Engineer: An arginine on a helix, with aromatic side chains nearby, marks this site on holo-[acyl-carrier-protein] synthase from Eubacteriales. The binder is an antibody Fv, numbered sequentially along each chain.

Target: MILGIGVDSIEISRVVKAMEKEYFVHRIFTEKERAEMEHAKRRGASDFAGKEAVVKAFGTGFAGIDACEVEILRRESGAPYVTLYGAARKKAEEMGITDWKISITNTKEVATAFVIAVADDVKE

Starting binder: VH: QVQLVQSGAEVKKPGASVKVSCKAFGYTFTTHNIHWVRQAPGQGLEWVGWINPKSGETRYAQKFQGRVTMTRDTSISTAYMELSRLRSDDTAVYYCARLFGTLYSAMDSWGQGTMVTVSS VL: DIQMTQSPSSVSASVGDRVTIACQASQYILRWLNWYQQRPGKAPQLLIYAASQLYSGVPSRFSGSGSGTDFTLTINSLQPEDFATYYCQQMLDEPLTFGGGTKLEIK

Predicted starting complex, target first:
């Protein structure tokens, strides 16, 4: 069952420029995310869009989470996946969210993330 | 409906302290940070700091570090801001405001303001 | 600290006019820019967040644009209740800072 949908687009160059500030990087990205983007700064824009999309999928009643509580990493295949911590994780549990589907696409200039929050009853 | 209700006006002498309260209604108090912003008469807005009502974590503008303490009592859904060693230039209306959003956030609900007058 | 510069500091206009207020950040702030309206004797009220997102219940005659360092609030077809002071605010870095305000007065 789909419990929420979120979409965000952001200009890659603007996020990459903001990442020049240590405060921005540490406020927004987890240690693991920072490690993954060490050699791929443009990934920061993709992950930022992913975080925005996840937050939007929680809807208007959700607030009070840190950006680091929504973690966007890559599997060995390169596919993005979402991990939640702290207040974000507790809110997802309260809503009955059991899985997140995420897709990220980039042009030369724009990163777009699309997220679906899912309740998994499919195994019946 | 979300509402923040602040304590009444205060008149203080230089060197004193003031403690302003901010009671929240219409939402779960611990789910949103509370910011404090002040406005001197005829002047613009100046950020003082914030408190996370769940954890009690605070951040203060450097200008107020060492003079401001923000606290809360979650049992009565109330945030407090105490400013010590008051000076005449601390005369202002002090607002509490709820933080809306996460990545792109804003102060979406404001208290009515508390006038603090510091005069000799 | 990130400084926010608003212009003009005041403007006189008539009901029905279109008004544009500018805000400039001293550093890139992406879309971390909010607009507030403050009527005389009242607390500020949120109009726009994330540079261009209209807050719930705010009339569509208000719009925001810009990103990076240069931002604009536009009010189409002014109404009597729009005569107030307007503030921009950055949310990127602490201390959180406001513009100096733009007072919109009736002509």
């Amino acid at each position: 069952m789909i419990l929420g949908i979120g979409v965000d687009s952001i200009e890659i160059s603007r996020v990459v420029k903001a990442m020049e500030k240590e405060y921005f990087v540490h406020r927004i990205f987890t240690e693991k995310e920072r490690a993954e983007m060490e050699h791929a700064k443009r990934r920061g824009a993709s992950d930022f869009a992913g975080k925005e999309a996840v937050v939007k999928a929680f809807g208007t009643g959700f607030a009070g989470i840190d950006a680091c509580e929504v973690e966007i990493l890559r599997r060995e295949s390169g596919a993005p996946y979402v991990t939640l911590y702290g207040a974000a994780r507790k809110k997802a549990e309260e809503m009955g969210i059991t899985d997140w589907k995420i897709s990220i696409t980039n042009t030369k200039e724009v990163a777009t993330a699309f997220v679906i929050a899912v309740a998994d009853d499919v195994k019946e | 409906q979300v509402q923040l209700v602040q304590s009444g006006a205060e008149v203080k002498k230089p060197g004193a302290s003031v403690k302003v309260s901010c009671k929240a209604f219409g939402y779960t108090f611990t789910t949103h940070n509370i910011h404090w912003v002040r406005q001197a008469p005829g002047q613009g807005l100046e950020w003082v700091g914030w408190i996370n009502p769940k954890s009690g974590e605070t951040r203060y503008a450097q200008k107020f570090q060492g003079r401001v303490t923000m606290t809360r009592d979650t049992s009565i859904s109330t945030a407090y801001m105490e400013l010590s060693r008051l000076r005449s230039d601390d005369t202002a209306v002090y607002y509490c405001a709820r933080l809306f959003g996460t990545l792109y956030s804003a102060m979406d609900s404001w208290g009515q303001g508390t006038m603090v007058t510091v005069s000799s | 600290d990130i400084q926010m510069t608003q212009s003009p500091s005041s403007v006189s206009a008539s009901v029905g006019d279109r008004v544009t207020i500018a805000c400039q950040a001293s550093q890139y702030i992406l879309r971390w820019l909010n607009w507030y309206q403050q009527r005389p004797g009242k607390a500020p009220q949120l109009l726009i967040y994330a540079a261009s997102q209209l807050y719930s219940g705010v009339p569509s005659r208000f719009s925001g644009s810009g990103s990076g360092t240069d931002f604009t609030l536009t009010i189409n077809s002014l109404q009597p209740e729009d005569f107030a002071t307007y503030y921009c605010q950055q949310m990127l870095d602490e201390p959180l800072t406001f513009g100096g305000g733009t007072k919109l007065e009736i002509k």

Analyst: Every structure and binding effect here is a computed prediction, not an experimental finding.

Engineer: Should heavy Thr31Phe bind worse than the starting design?

Analyst: No, it should bind about the same. Threonine only grazes target Gly64, and phenylalanine finds no lasting contact. The start remains the incumbent, our best design so far.

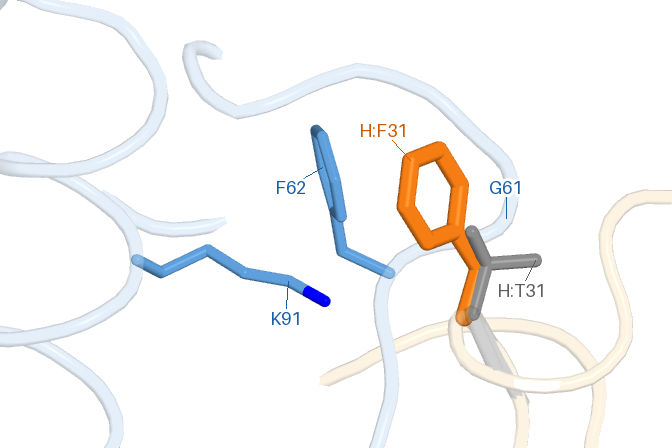
Heavy Thr31Phe, with the old binder laid onto the new pose, shows the old side chain in gray, the new in orange, and target Gly61, Phe62 and Lys91 in blue. Each close-up shows one of several predicted models, with close polar atoms joined by dashes; only those that persist from model to model count as bonds in the text.

Engineer: Is light Trp32Tyr a favourable replacement?

Analyst: Yes, it is predicted to be favourable and becomes the incumbent. Both rings in this CDR-L1 position rest against target Phe24 and Phe48, but tyrosine trades Ile28 for Arg27. The smaller ring may fit better, although heavy Tyr104 loses target Phe48.

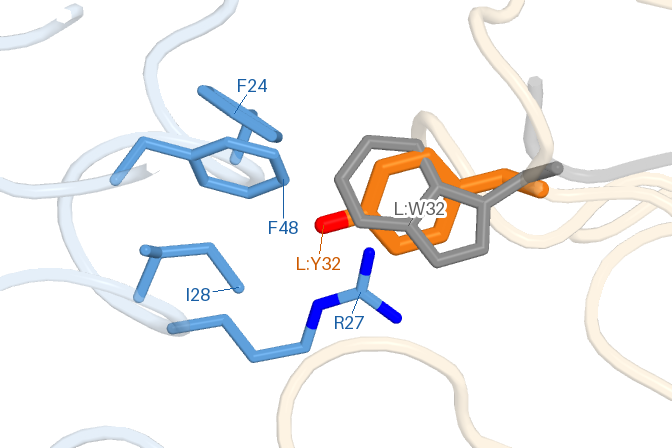
Light Trp32Tyr is shown with target Phe24, Arg27, Ile28 and Phe48.

Engineer: Should heavy Tyr104His/light Met91Gln be carried forward?

Analyst: No, it seems to undermine predicted binding severely. In the incumbent, heavy Tyr104 hydrogen-bonds to target Glu52, and the light Met91 backbone to target Arg27. The candidate cannot be placed reliably, so its contacts are unknown and neither replacement can be blamed alone.

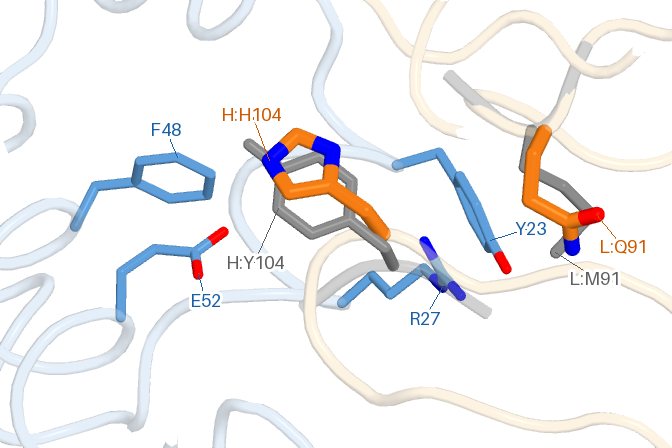
Heavy Tyr104His/light Met91Gln is shown with target Tyr23, Arg27, Phe48 and Glu52.

Engineer: Does heavy Ser105Pro/light Arg31Lys disrupt association?

Analyst: No, modelled association is strongly promoted, and both are kept. Proline lies against target Arg27 where serine had no stable partner, while lysine gives up a salt bridge to target Glu52. Heavy Thr102 gains contacts with target Ile65 and Ala67. Proline may stiffen CDR-H3, but the credit belongs to the pair.

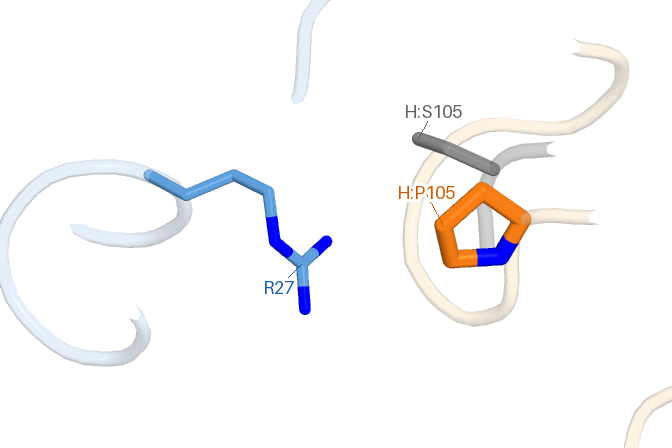
Heavy Ser105Pro is shown with target Arg27.

Engineer: Should heavy Leu103Tyr bind worse than the incumbent?

Analyst: Yes, it is expected to. Tyrosine adds hydrogen bonds to target Glu52 but loses leucine's contact with Ile28, and heavy Thr102 lets go of target Val55 and Ile65. The larger ring may displace the loop.

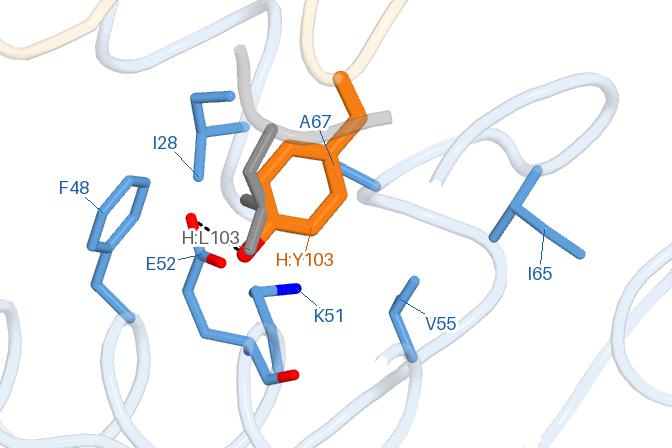
Heavy Leu103Tyr is shown with target residues including Ile28, Glu52, Val55 and Ile65.

Engineer: Is light Gln27Lys favourable?

Analyst: No, the prediction is unfavourable. Glutamine in CDR-L1 hydrogen-bonds to target Lys21. Lysine instead puts a positive charge beside another, which probably repels it.

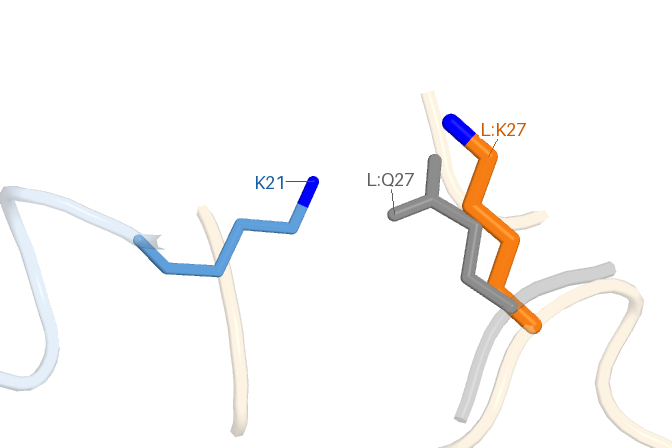
Light Gln27Lys is shown with target Lys21.

Engineer: Should light Glu94Met be included?

Analyst: It is optional, as computed binding seems unaffected, and the incumbent stays. Either CDR-L3 side chain leans on target Tyr23, suggesting that this contact needs no charge.

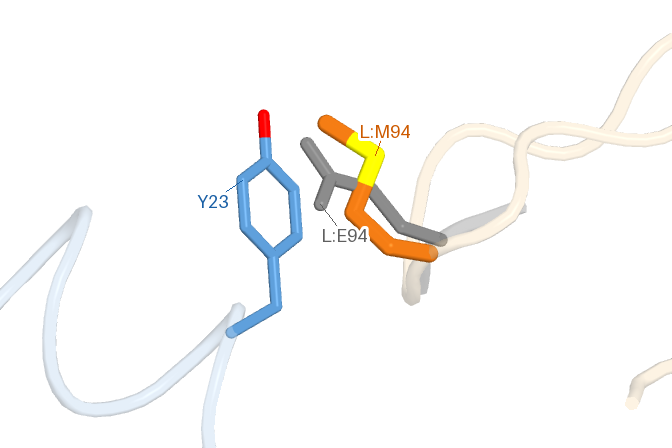
Light Glu94Met is shown with target Tyr23.

Engineer: Does heavy Thr31His disrupt association?

Analyst: No, predicted association is essentially unchanged, so threonine stays. Both merely brush target Gly64. Together with the phenylalanine result, this suggests a peripheral CDR-H1 position.

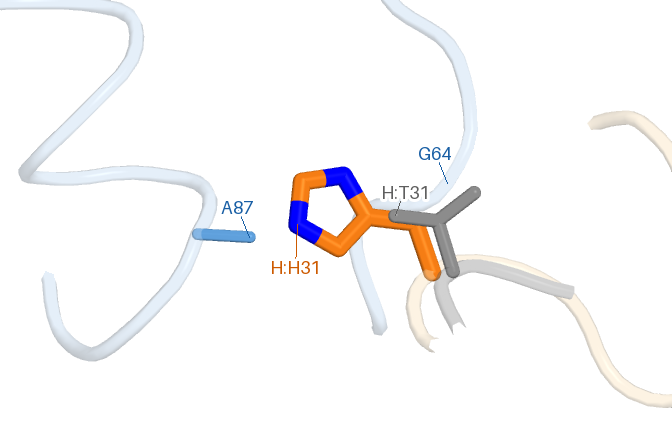
Heavy Thr31His is shown with target Gly64 and Ala87.

Engineer: Should light Met91Thr bind worse?

Analyst: No, it is predicted to bind better and becomes the incumbent. Methionine by now only skims target Tyr23 and Arg27, whereas threonine restores the bond from its own backbone to Arg27. Heavy Thr102 also shifts from target Val55 and Ile65 to Arg27 and the Ala67 backbone. A shorter side chain may let both loops settle around the arginine.

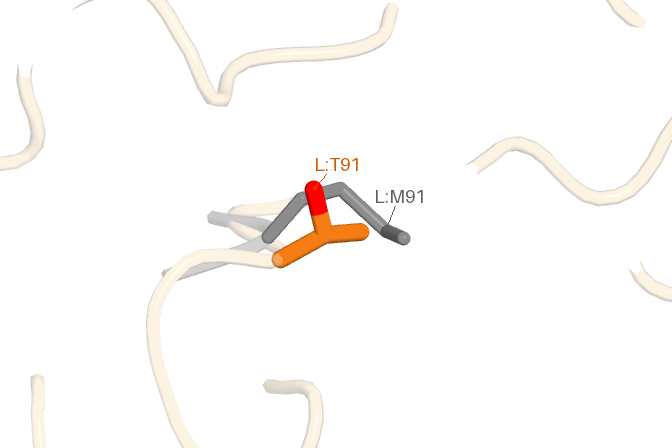
Light Met91Thr is shown with no target residue near enough to draw.

Engineer: Is light Tyr32Phe favourable?

Analyst: No, it is modelled as unfavourable. Phenylalanine keeps target Phe24 and Phe48 and, like tryptophan, reaches Ile28, while heavy Thr102 loses packing against target Arg27 and Asp66. Tyrosine's hydroxyl may help position the loops, though it shows no hydrogen bond to the target.

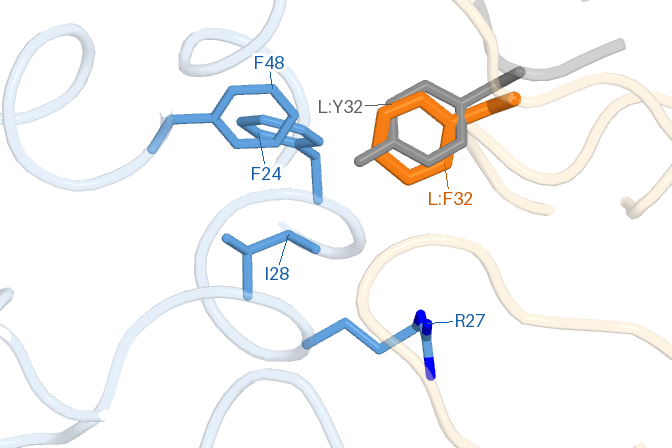
Light Tyr32Phe is shown with target Phe24, Arg27, Ile28 and Phe48.

Engineer: Should heavy Ala106Leu be carried forward?

Analyst: Yes, it seems to boost predicted binding and joins the incumbent. Alanine has no lasting contact, whereas leucine reaches target Ala63, plausibly burying more nonpolar surface. Heavy Leu103 also gains target Ile65, and the light Leu92 backbone bonds to target Arg27.

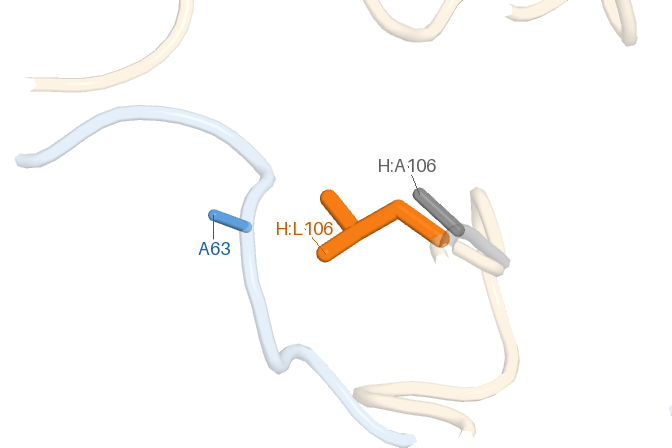
Heavy Ala106Leu is shown with target Ala63.

Engineer: Does heavy Thr102Asp disrupt association?

Analyst: Yes, modelled association is badly disrupted. This CDR-H3 threonine hydrogen-bonds to target Arg27, Ile65, Asp66 and Ala67, largely through backbone atoms. Aspartate retains only the Arg27 bond, perhaps because its negative charge is unwelcome near target Asp66.

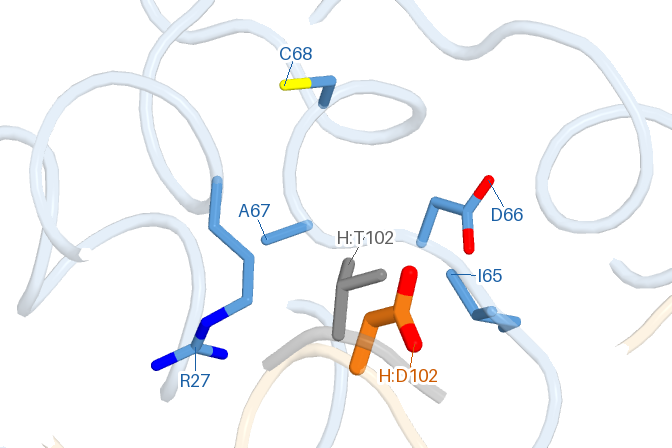
Heavy Thr102Asp is shown with target Arg27, Ile65, Asp66, Ala67 and Cys68.

Engineer: Should light Leu92Asn bind worse?

Analyst: Yes, far worse in the prediction. Leucine covers target Phe24 and bonds through its backbone to Arg27. Asparagine scarcely reaches target Tyr23 and Arg27, and light Thr91 loses its own bond to that arginine. A polar amide probably suits this hydrophobic patch poorly.

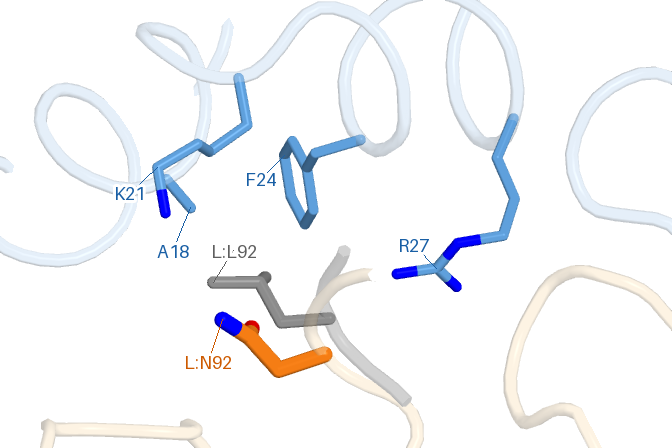
Light Leu92Asn is shown with target Ala18, Lys21, Phe24 and Arg27.

Engineer: Is light Tyr32Gly favourable?

Analyst: No, it is predicted to be very unfavourable. Removing the ring abandons target Phe24 and Phe48, probably leaving a cavity. Heavy Thr102 also loses bonds to target Ile65 and Asp66.

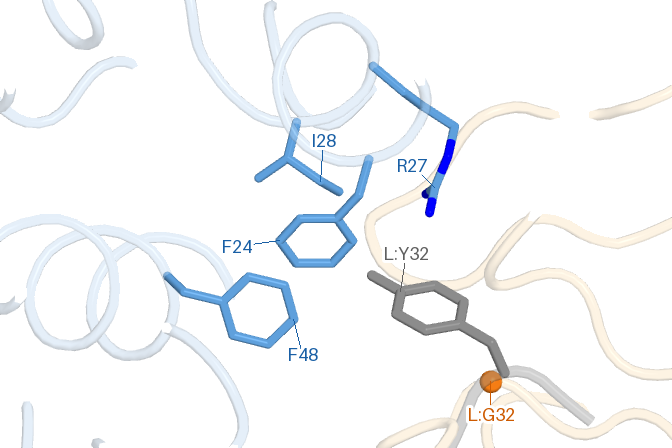
Light Tyr32Gly is shown with target Phe24, Arg27, Ile28 and Phe48.

Engineer: Should light Leu92Phe/Leu96Phe be included?

Analyst: No, the pair seems to weaken computed binding. Light Phe92 keeps target Phe24 and adds Ala18 and Lys21, but drops the Arg27 bond. Light Phe96 presses on target Tyr23, which leucine only grazed. Light Gln27 and Asp93 lose contacts with target Lys21, suggesting crowding, though neither replacement is isolated.

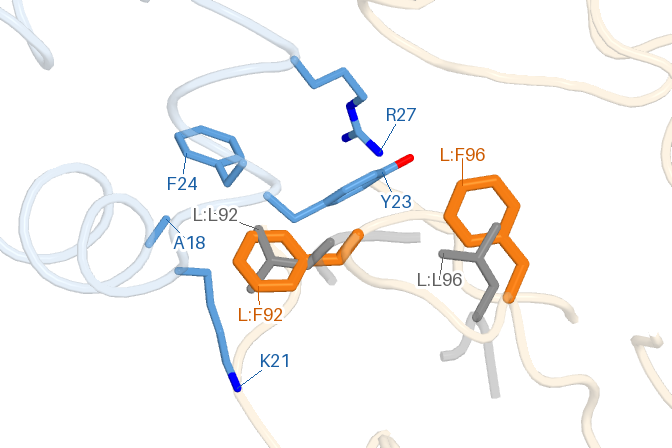
Light Leu92Phe/Leu96Phe is shown with target Ala18, Lys21, Tyr23, Phe24 and Arg27.

Engineer: Does light Asp93Thr disrupt association?

Analyst: No, predicted association is about the same, so aspartate stays. Threonine still rests on target Lys21 without the salt bridge, which therefore seems dispensable.

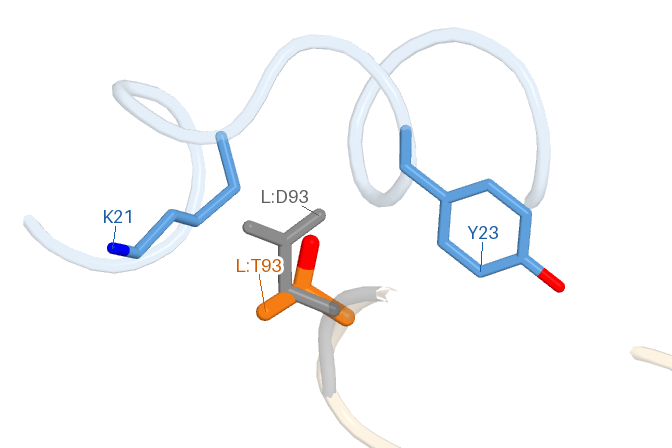
Light Asp93Thr is shown with target Lys21 and Tyr23.

Engineer: Which candidate is best overall?

Analyst: The one carrying heavy Ser105Pro/Ala106Leu and light Arg31Lys/Trp32Tyr/Met91Thr. It has a confidently modelled interface and is predicted to bind far better than the start.

Its sequence: VH: QVQLVQSGAEVKKPGASVKVSCKAFGYTFTTHNIHWVRQAPGQGLEWVGWINPKSGETRYAQKFQGRVTMTRDTSISTAYMELSRLRSDDTAVYYCARLFGTLYPLMDSWGQGTMVTVSS VL: DIQMTQSPSSVSASVGDRVTIACQASQYILKYLNWYQQRPGKAPQLLIYAASQLYSGVPSRFSGSGSGTDFTLTINSLQPEDFATYYCQQTLDEPLTFGGGTKLEIK

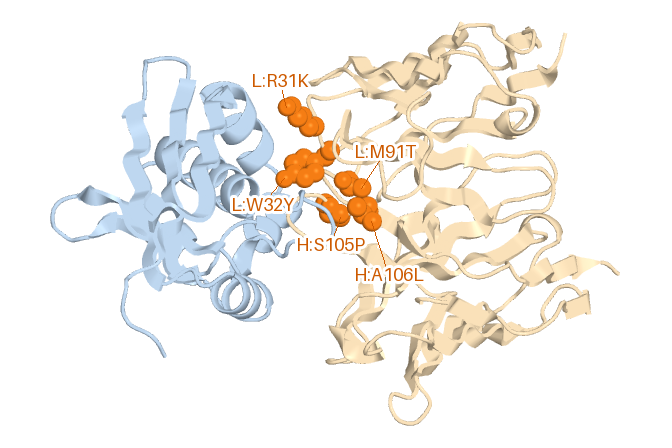
The final complex shows the target in pale blue and the binder in pale orange, with side chains differing from the start as orange spheres.

Engineer: What does this target want from a binder?

Analyst: The predictions favour surrounding target Arg27 with backbone hydrogen bonds from heavy Thr102 and light Thr91 and Leu92, with heavy Pro105 alongside. Light Tyr32 and Leu92 cover the aromatic patch at target Phe24 and Phe48. Nonpolar heavy Leu103 and Leu106 meet the target loop from Phe62 to Ile65, heavy Tyr104 bonds to target Glu52, and neutral light Gln27 suits target Lys21.

They disfavour like charges near target Lys21 or Asp66, tyrosine's bulk at heavy 103, a polar amide at light 92, and losing either the ring or the hydroxyl at light 32. Heavy 31 and light 93 and 94 appear tolerant of the replacements tried.